# Shaping a helical minibinder against a phage tail tube protein

How can one small protein suit a surface that is both greasy and acidic? This site on a tail tube protein from an Exiguobacterium phage combines methionine, phenylalanine and isoleucine with loops rich in carboxylates. A binder has to cover the nonpolar groups without stranding charges or hydrogen-bonding partners.

Target sequence: MARGIDFLIMVNTGTSEVPAYTKVGGQRGGTINFETDTIDLTSKDSDGWSFEDYGISSWNIEGDGIFTEDDTTHDALINAFMNKESLLVRYKYPSGKAYEGSVIVTEFPIEAPYDDVATYSVTLQGQGAPLKVPAE

Starting binder, a 67-residue design with two helices facing the site: SELERRIRRLRRVIRIIERILAKVRRFAAESGGDPEQIERQQEFIEYVQRVLDQLRRRLAEAEAALQ

This is the structural model for those sequences.
Amino acid sequence: MARGIDFLIMVNTGTSEVPAYTKVGGQRGGTINFETDTIDLTSKDSDGWSFEDYGISSWNIEGDGIFTEDDTTHDALINAFMNKESLLVRYKYPSGKAYEGSVIVTEFPIEAPYDDVATYSVTLQGQGAPLKVPAE
Amino acid sequence: SELERRIRRLRRVIRIIERILAKVRRFAAESGGDPEQIERQQEFIEYVQRVLDQLRRRLAEAEAALQ
Repeated sequence: MARGIDFLIMVNTGTSEVPAYTKVGGQRGGTINFETDTIDLTSKDSDGWSFEDYGISSWNIEGDGIFTEDDTTHDALINAFMNKESLLVRYKYPSGKAYEGSVIVTEFPIEAPYDDVATYSVTLQGQGAPLKVPAE
Repeated sequence: SELERRIRRLRRVIRIIERILAKVRRFAAESGGDPEQIERQQEFIEYVQRVLDQLRRRLAEAEAALQ
């Protein structure tokens, strides 16, 4: 089964006009999260019961992996993080469909545990709603 | 030996971190930016430097143990 490529984080290594989505090198895991805040509407007229409505929706991607030599996807993440620039990404499902959107890199820890491997973790915070991209 | 293998892996990881640090410093020097960008650049450079320093200490200890 294709479990090892079941879910893929991809980043644009091309331009905004001609995107080229490339699998982030060395990735071991990744999760896309969708969240919706609530707005508290509770009042004295609520008789002690909570009333809430939908607030702002957001999405993020959390991923991790191993650094390799001269990987342009790692350079793209580093550059976006360092310069606080947005980056186009895809989160691709085993079916081939994907969520595509603009993100900012909010966390980019680099670790070198004593097992002598250089690893990264990345948090990609969605900017606006993502677009669904159908399977090819 | 296993110690010799660990030393080779440490040297490889150090090379990767050194390249990252060099890239991070180059990006910072070329970008300029507002104060918040500069602060993040400095914090990240310092962080990567600390990782590198720790790895260099581990390598030195392993090399001493080999002799």

All structures and binding outcomes here are computed, with no measurement behind them. Each round makes substitutions in the binder and compares the result with the baseline, the best design so far.

## Round 1: p.Arg40Val

Arg40, in binder helix 2, hydrogen-bonds to the backbone of target Phe81 and lies against both that residue and the like-charged Lys84. With valine here, predicted affinity falls. Val40 touches only Lys84, so losing the Phe81 interactions probably costs more than removing the repulsion saves.

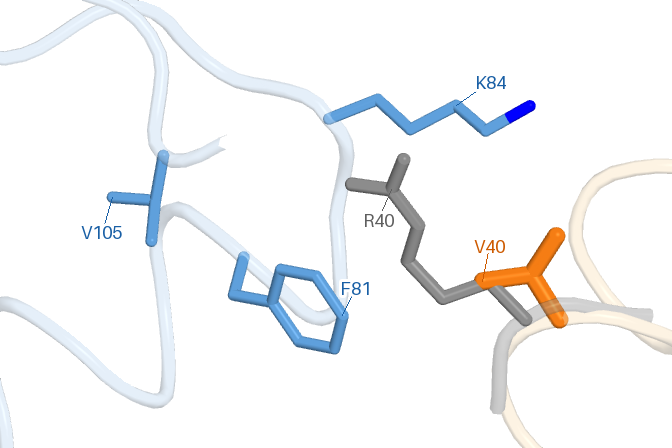
The p.Arg40Val substitution near Phe81 and Lys84, with the old side chain gray, the new one orange and target residues blue. Each close-up shows one of several predicted models, with close polar atoms joined by dashes; the text counts only contacts that most of the models share.

## Round 2: p.Phe27Asn and p.Glu36Gln

Phe27, in helix 1, covers target Ile78 and Asn79, while Glu36, in helix 2, forms a salt bridge with target Lys84. Together, the substitutions are predicted to be neutral, and neither is kept. Asn27 hydrogen-bonds to the target's Asn79 and Asn83 and touches Met82, whereas Gln36 only grazes Lys84. Gains and losses may cancel, but their separate effects are unknown.

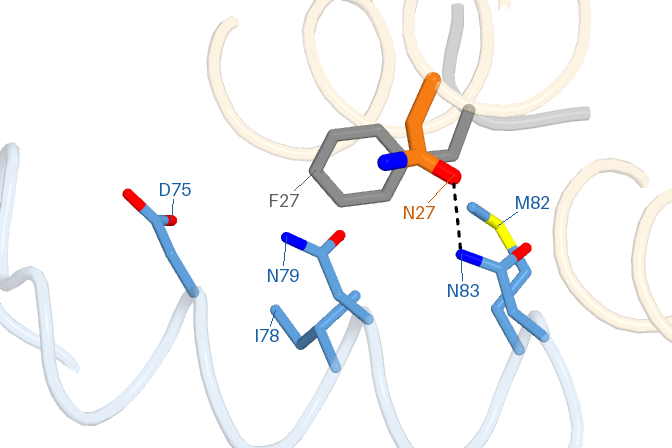
The p.Phe27Asn substitution beside target Ile78, Asn79, Met82 and Asn83.

## Round 3: p.Leu10Lys

Leu10, in helix 1, has no consistent contact with the target. Lysine in its place is predicted to impair binding, even though it forms a salt bridge with target Asp115. An exposed ion pair may not repay the cost of shedding water, especially when it adds charge to an arginine-rich helix.

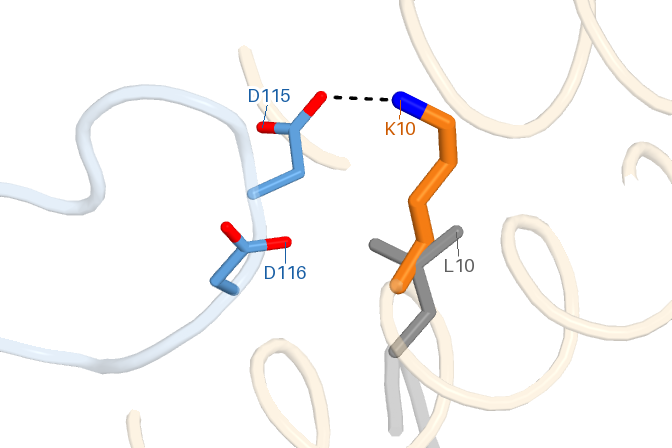
The p.Leu10Lys substitution near target Asp115 and Asp116.

## Round 4: p.Ala28Gly

Ala28, in helix 1, just brushes target Met82. Predicted affinity drops with glycine, and the variant cannot be placed reliably on the target. Glycine's flexibility may weaken the helix.

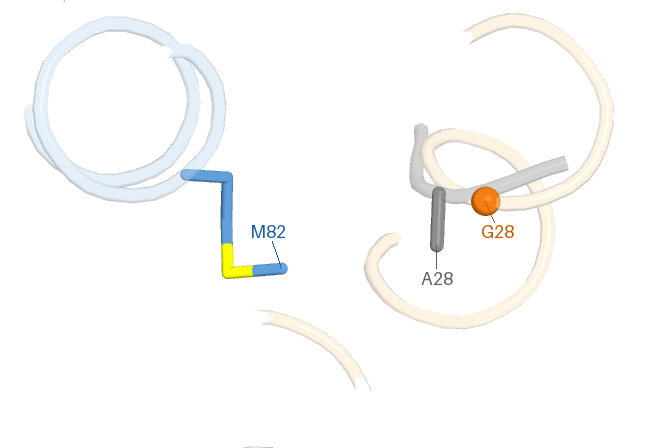
The p.Ala28Gly substitution beside target Met82.

## Round 5: p.Arg19Tyr

Arg19, in helix 1, rests against target Glu69 and pairs with the charge of Asp70. Tyrosine is predicted to improve binding, and this variant becomes the baseline. Tyr19 retains the Glu69 contact and hydrogen-bonds to the Asp70 backbone, while binder Ile16 gains contact with target Ala118. A rigid ring with a hydroxyl may suit this polar edge better than a flexible cation.

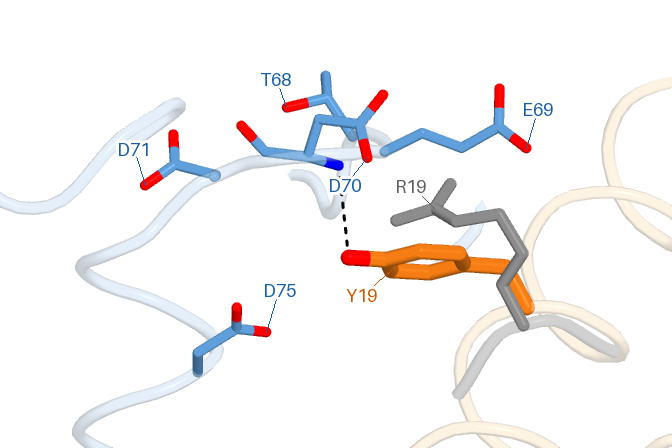
The p.Arg19Tyr substitution near target Glu69, Asp70 and Asp75.

## Round 6: p.Val13Leu

Val13, in helix 1, nestles against the target loop at Asp116, Val117 and Ala118. Lengthening it to leucine makes predicted affinity fall sharply. Leu13 reaches Ala112 and Tyr114 but leaves Asp116, and binder Ile16 loses target Glu69 and Ala118. The extra bulk seems to disturb how the helix sits.

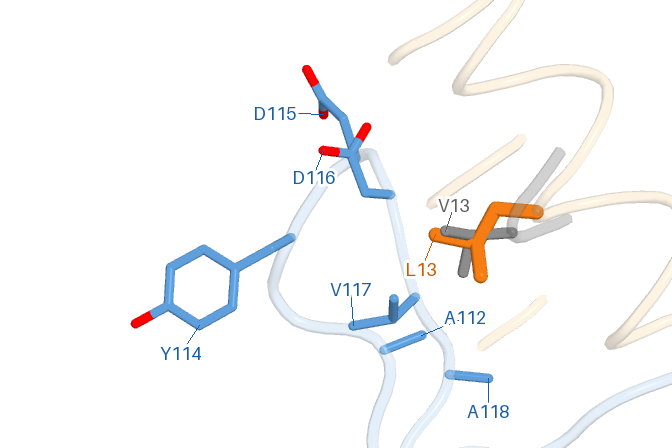
The p.Val13Leu substitution against the target loop from Ala112 to Ala118.

## Round 7: p.Val24Tyr

Val24, also in helix 1, touches target Met82. Tyrosine here is predicted to be strongly deleterious. No dependable binding arrangement emerges, plausibly because the ring cannot fit where valine sat.

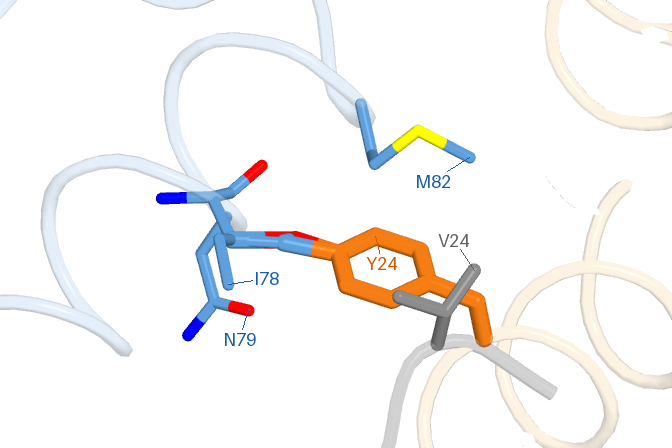
The p.Val24Tyr substitution near target Ile78, Asn79 and Met82.

## Round 8: p.Arg9Leu

Arg9, early in helix 1, lies against target Asp116. Replacing it with leucine lowers predicted affinity. Leu9 meets Asp115 instead, binder Arg6 loses its salt bridge to that aspartate, and both Arg6 and Leu10 shift toward target Tyr114. Positive charge at position 9 may help align the helix with the acidic loop.

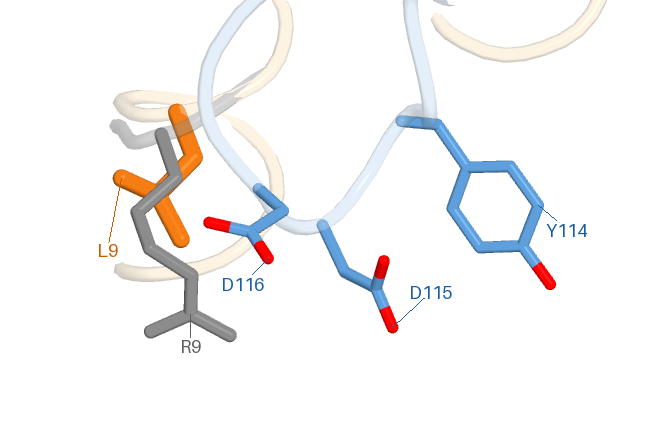
The p.Arg9Leu substitution near target Tyr114, Asp115 and Asp116.

## Round 9: p.Phe44Leu

Phe44, in helix 2, spans the target's hydrophobic patch of Phe81, Met82, Phe108 and Ile110. The smaller leucine is predicted to impair binding. It keeps Phe81 and Met82 but no longer reaches Phe108 or Ile110, probably leaving the patch underfilled.

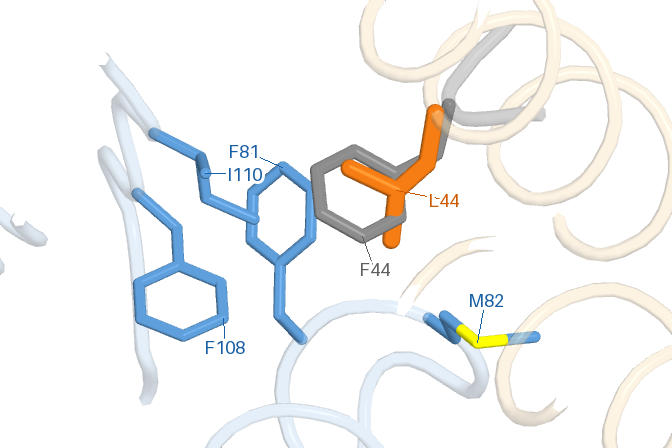
The p.Phe44Leu substitution among target Phe81, Met82, Phe108 and Ile110.

## Round 10: p.Val13Lys

Lysine now replaces the binder valine that contacts target Asp116, Val117 and Ala118. Predicted affinity falls steeply, and the binder's placement becomes uncertain. As with leucine, a longer side chain appears not to fit, despite the acidic groups nearby.

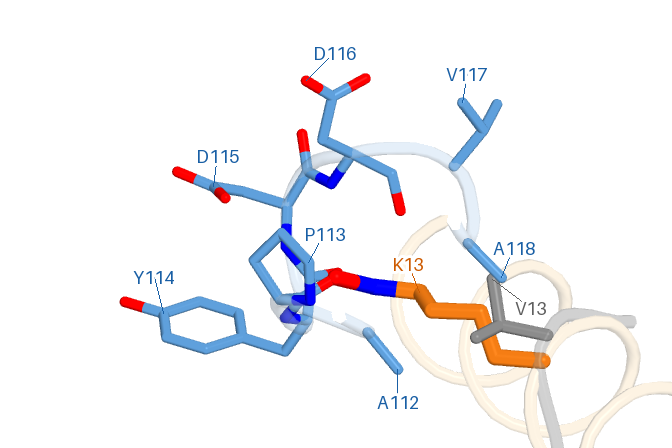
The p.Val13Lys substitution beside target Asp115, Asp116, Val117 and Ala118.

## Round 11: p.Phe44Trp and p.Leu55Met

In helix 2, Phe44 covers the hydrophobic patch and Leu55 touches target Ala112. The paired substitutions are predicted to impair binding severely. Trp44 extends to target Ile78 and Met55 keeps Ala112, but binder Arg6, Leu10 and Arg58 all lose interactions with target Asp115. The binder may be shifting away from that loop, though this round cannot assign the cause to either substitution.

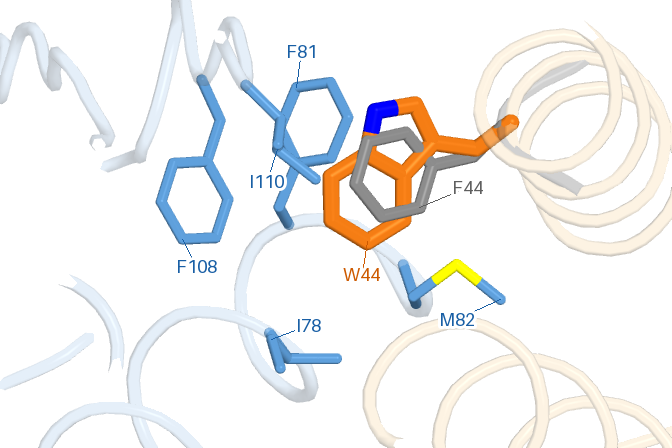
The p.Phe44Trp substitution in the double variant, among target Ile78, Phe81, Met82, Phe108 and Ile110.

## Round 12: p.Phe44Trp

Here tryptophan alone replaces Phe44 on the hydrophobic patch. Predicted affinity falls, though less than with the pair, suggesting that Met55 adds a penalty in that setting. Trp44 touches the same residues as phenylalanine, but binder Gln37 and Arg40 lose their hydrogen bonds to the target backbone at Asn83 and Phe81, respectively. The larger ring may crowd helix 2 out of position.

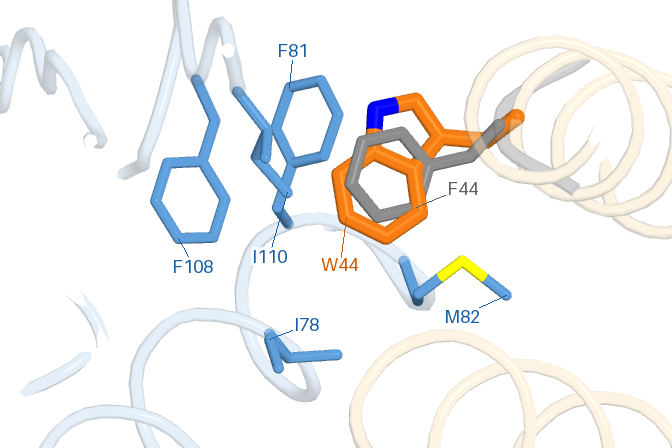
The single p.Phe44Trp substitution among target Phe81, Met82, Phe108 and Ile110.

## Round 13: p.Arg40Gln and p.Tyr47Ser

Arg40 bonds to the backbone of target Phe81, touches Met82 and sits close to positive Lys84. Tyr47, further along helix 2, lies against target Ile110 and bonds to its backbone. The combination is predicted to be beneficial, and both substitutions enter the baseline.

Gln40 preserves the Phe81 hydrogen bond that valine lost, while removing the like charge. Ser47 makes no lasting target contact. Helix 1 also readjusts: binder Ile16 and Ile17 meet target Phe67 and Ala118, respectively, and Tyr19 leaves target Glu69 and Asp70. Relieved repulsion is a plausible explanation, but neither substitution is isolated.

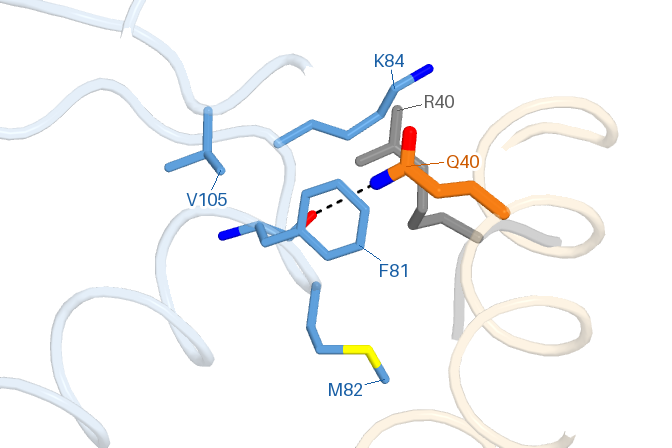
The p.Arg40Gln substitution near target Phe81, Met82 and Lys84.

## Round 14: p.Arg6His

Arg6, in helix 1, forms a salt bridge with target Asp115. Histidine is predicted to be deleterious. Shorter and mostly uncharged, it scarcely reaches Asp115, and binder Arg9 also loses its salt bridge with target Asp116. Arginine's reach and charge probably help secure this end.

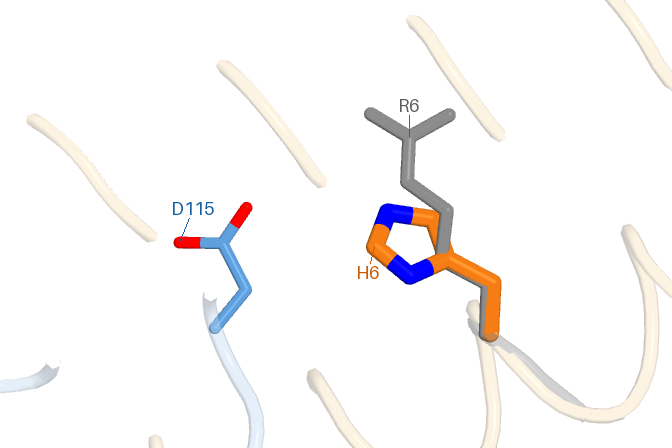
The p.Arg6His substitution near target Asp115, with the old binder overlaid on the new pose.

## Round 15: p.Ser47Met

Ser47, in helix 2, has no stable target partner. With methionine, predicted affinity declines. Met47 reaches target Pro109 and Ile110, but binder Arg9, Tyr19 and Lys23 lose interactions with target Asp116, Asp75 and Asn79, respectively, although Lys23 gains a salt bridge to Asp75. Bulk here may alter the fit of helix 1.

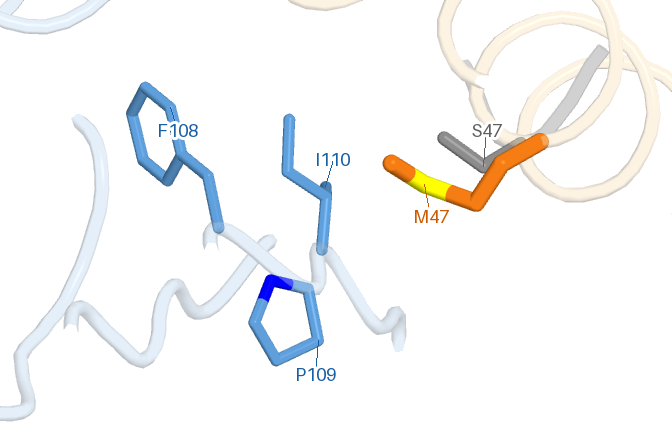
The p.Ser47Met substitution near target Phe108, Pro109 and Ile110.

## Round 16: p.Phe27Ile

In the current baseline, Phe27 of helix 1 touches target Asn79, Met82 and Asn83. Predicted affinity rises with isoleucine, which is carried forward. Ile27 contacts only Met82, and some interactions elsewhere disappear, so the contacts do not readily explain the gain. Together with the asparagine variant, this suggests that the ring is dispensable.

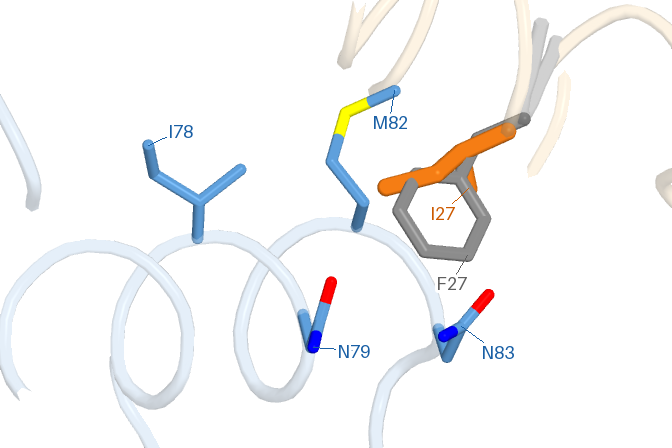
The p.Phe27Ile substitution beside target Asn79, Met82 and Asn83.

## Round 17: p.Val51Glu

Val51, in helix 2, rests against target Glu111. Glutamate is predicted to impair binding. It retains that contact and adds a hydrogen bond to the Ala112 backbone, but bringing two carboxylates together probably outweighs the bond.

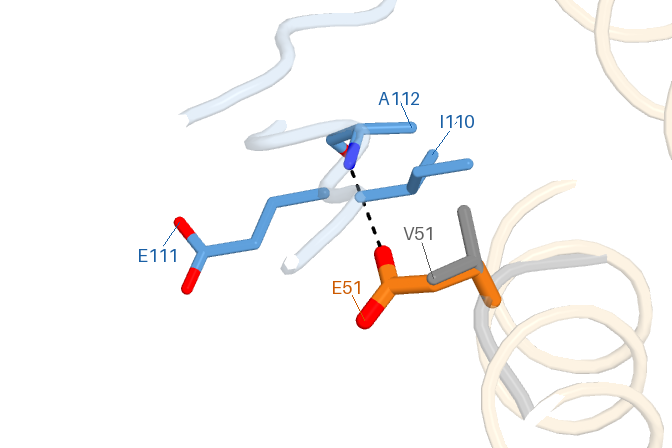
The p.Val51Glu substitution near target Ile110, Glu111 and Ala112.

## Round 18: p.Gln41Asp

Gln41, in helix 2, touches target Met82 and hydrogen-bonds to its backbone. Predicted affinity falls with aspartate. Asp41 still touches Met82 but loses the bond, probably because it is shorter and cannot donate to a backbone carbonyl.

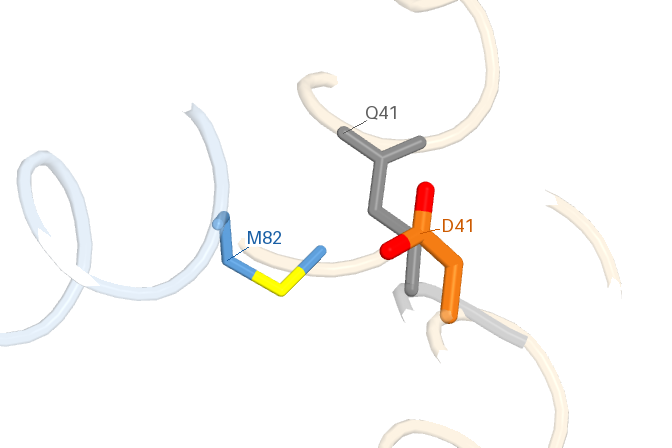
The p.Gln41Asp substitution beside target Met82.

## The resulting design

The best design is the baseline from round 16, carrying p.Arg19Tyr, p.Phe27Ile, p.Arg40Gln and p.Tyr47Ser. Its predicted affinity is far above that of the start, and its interface is modelled with confidence.

Final sequence: SELERRIRRLRRVIRIIEYILAKVRRIAAESGGDPEQIEQQQEFIESVQRVLDQLRRRLAEAEAALQ

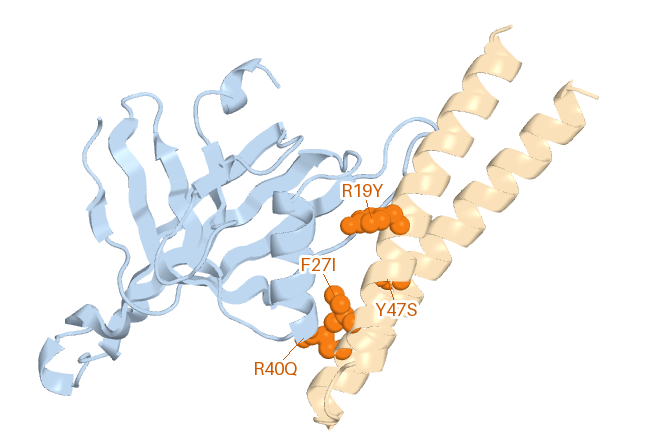
The final complex, with the target pale blue, the binder pale orange and side chains that differ from the start shown as orange spheres.

## What this target wants from a binder

The predictions favor closely fitted hydrophobic side chains. Binder position 44 suits phenylalanine, which spans target Phe81, Met82, Phe108 and Ile110, over either leucine or tryptophan. Valine is favored at 13, against the Asp116 to Ala118 loop, and at 24, against Met82. Isoleucine suits position 27, and alanine is preferred to glycine at 28. Binder Ile20 also covers target Phe67 and Ile78, though no alternative is tested.

Around this core, the predictions favor arginines at binder positions 6 and 9, facing target Asp115 and Asp116. Binder Arg58, also untested, grips the same loop. Neutral hydrogen-bonding groups suit the other edges: binder Tyr19 now bonds to target Asp75, while Gln40 and Gln41 bond to the backbone of target Phe81 and Met82. Gln40 is supported only together with the small Ser47.

The predictions argue against added bulk at binder positions 13 and 24, methionine at 47, lysine at 10, and acidic side chains at 41 and 51. A new salt bridge or extra contact is not enough, since several variants gain one and still lose predicted affinity.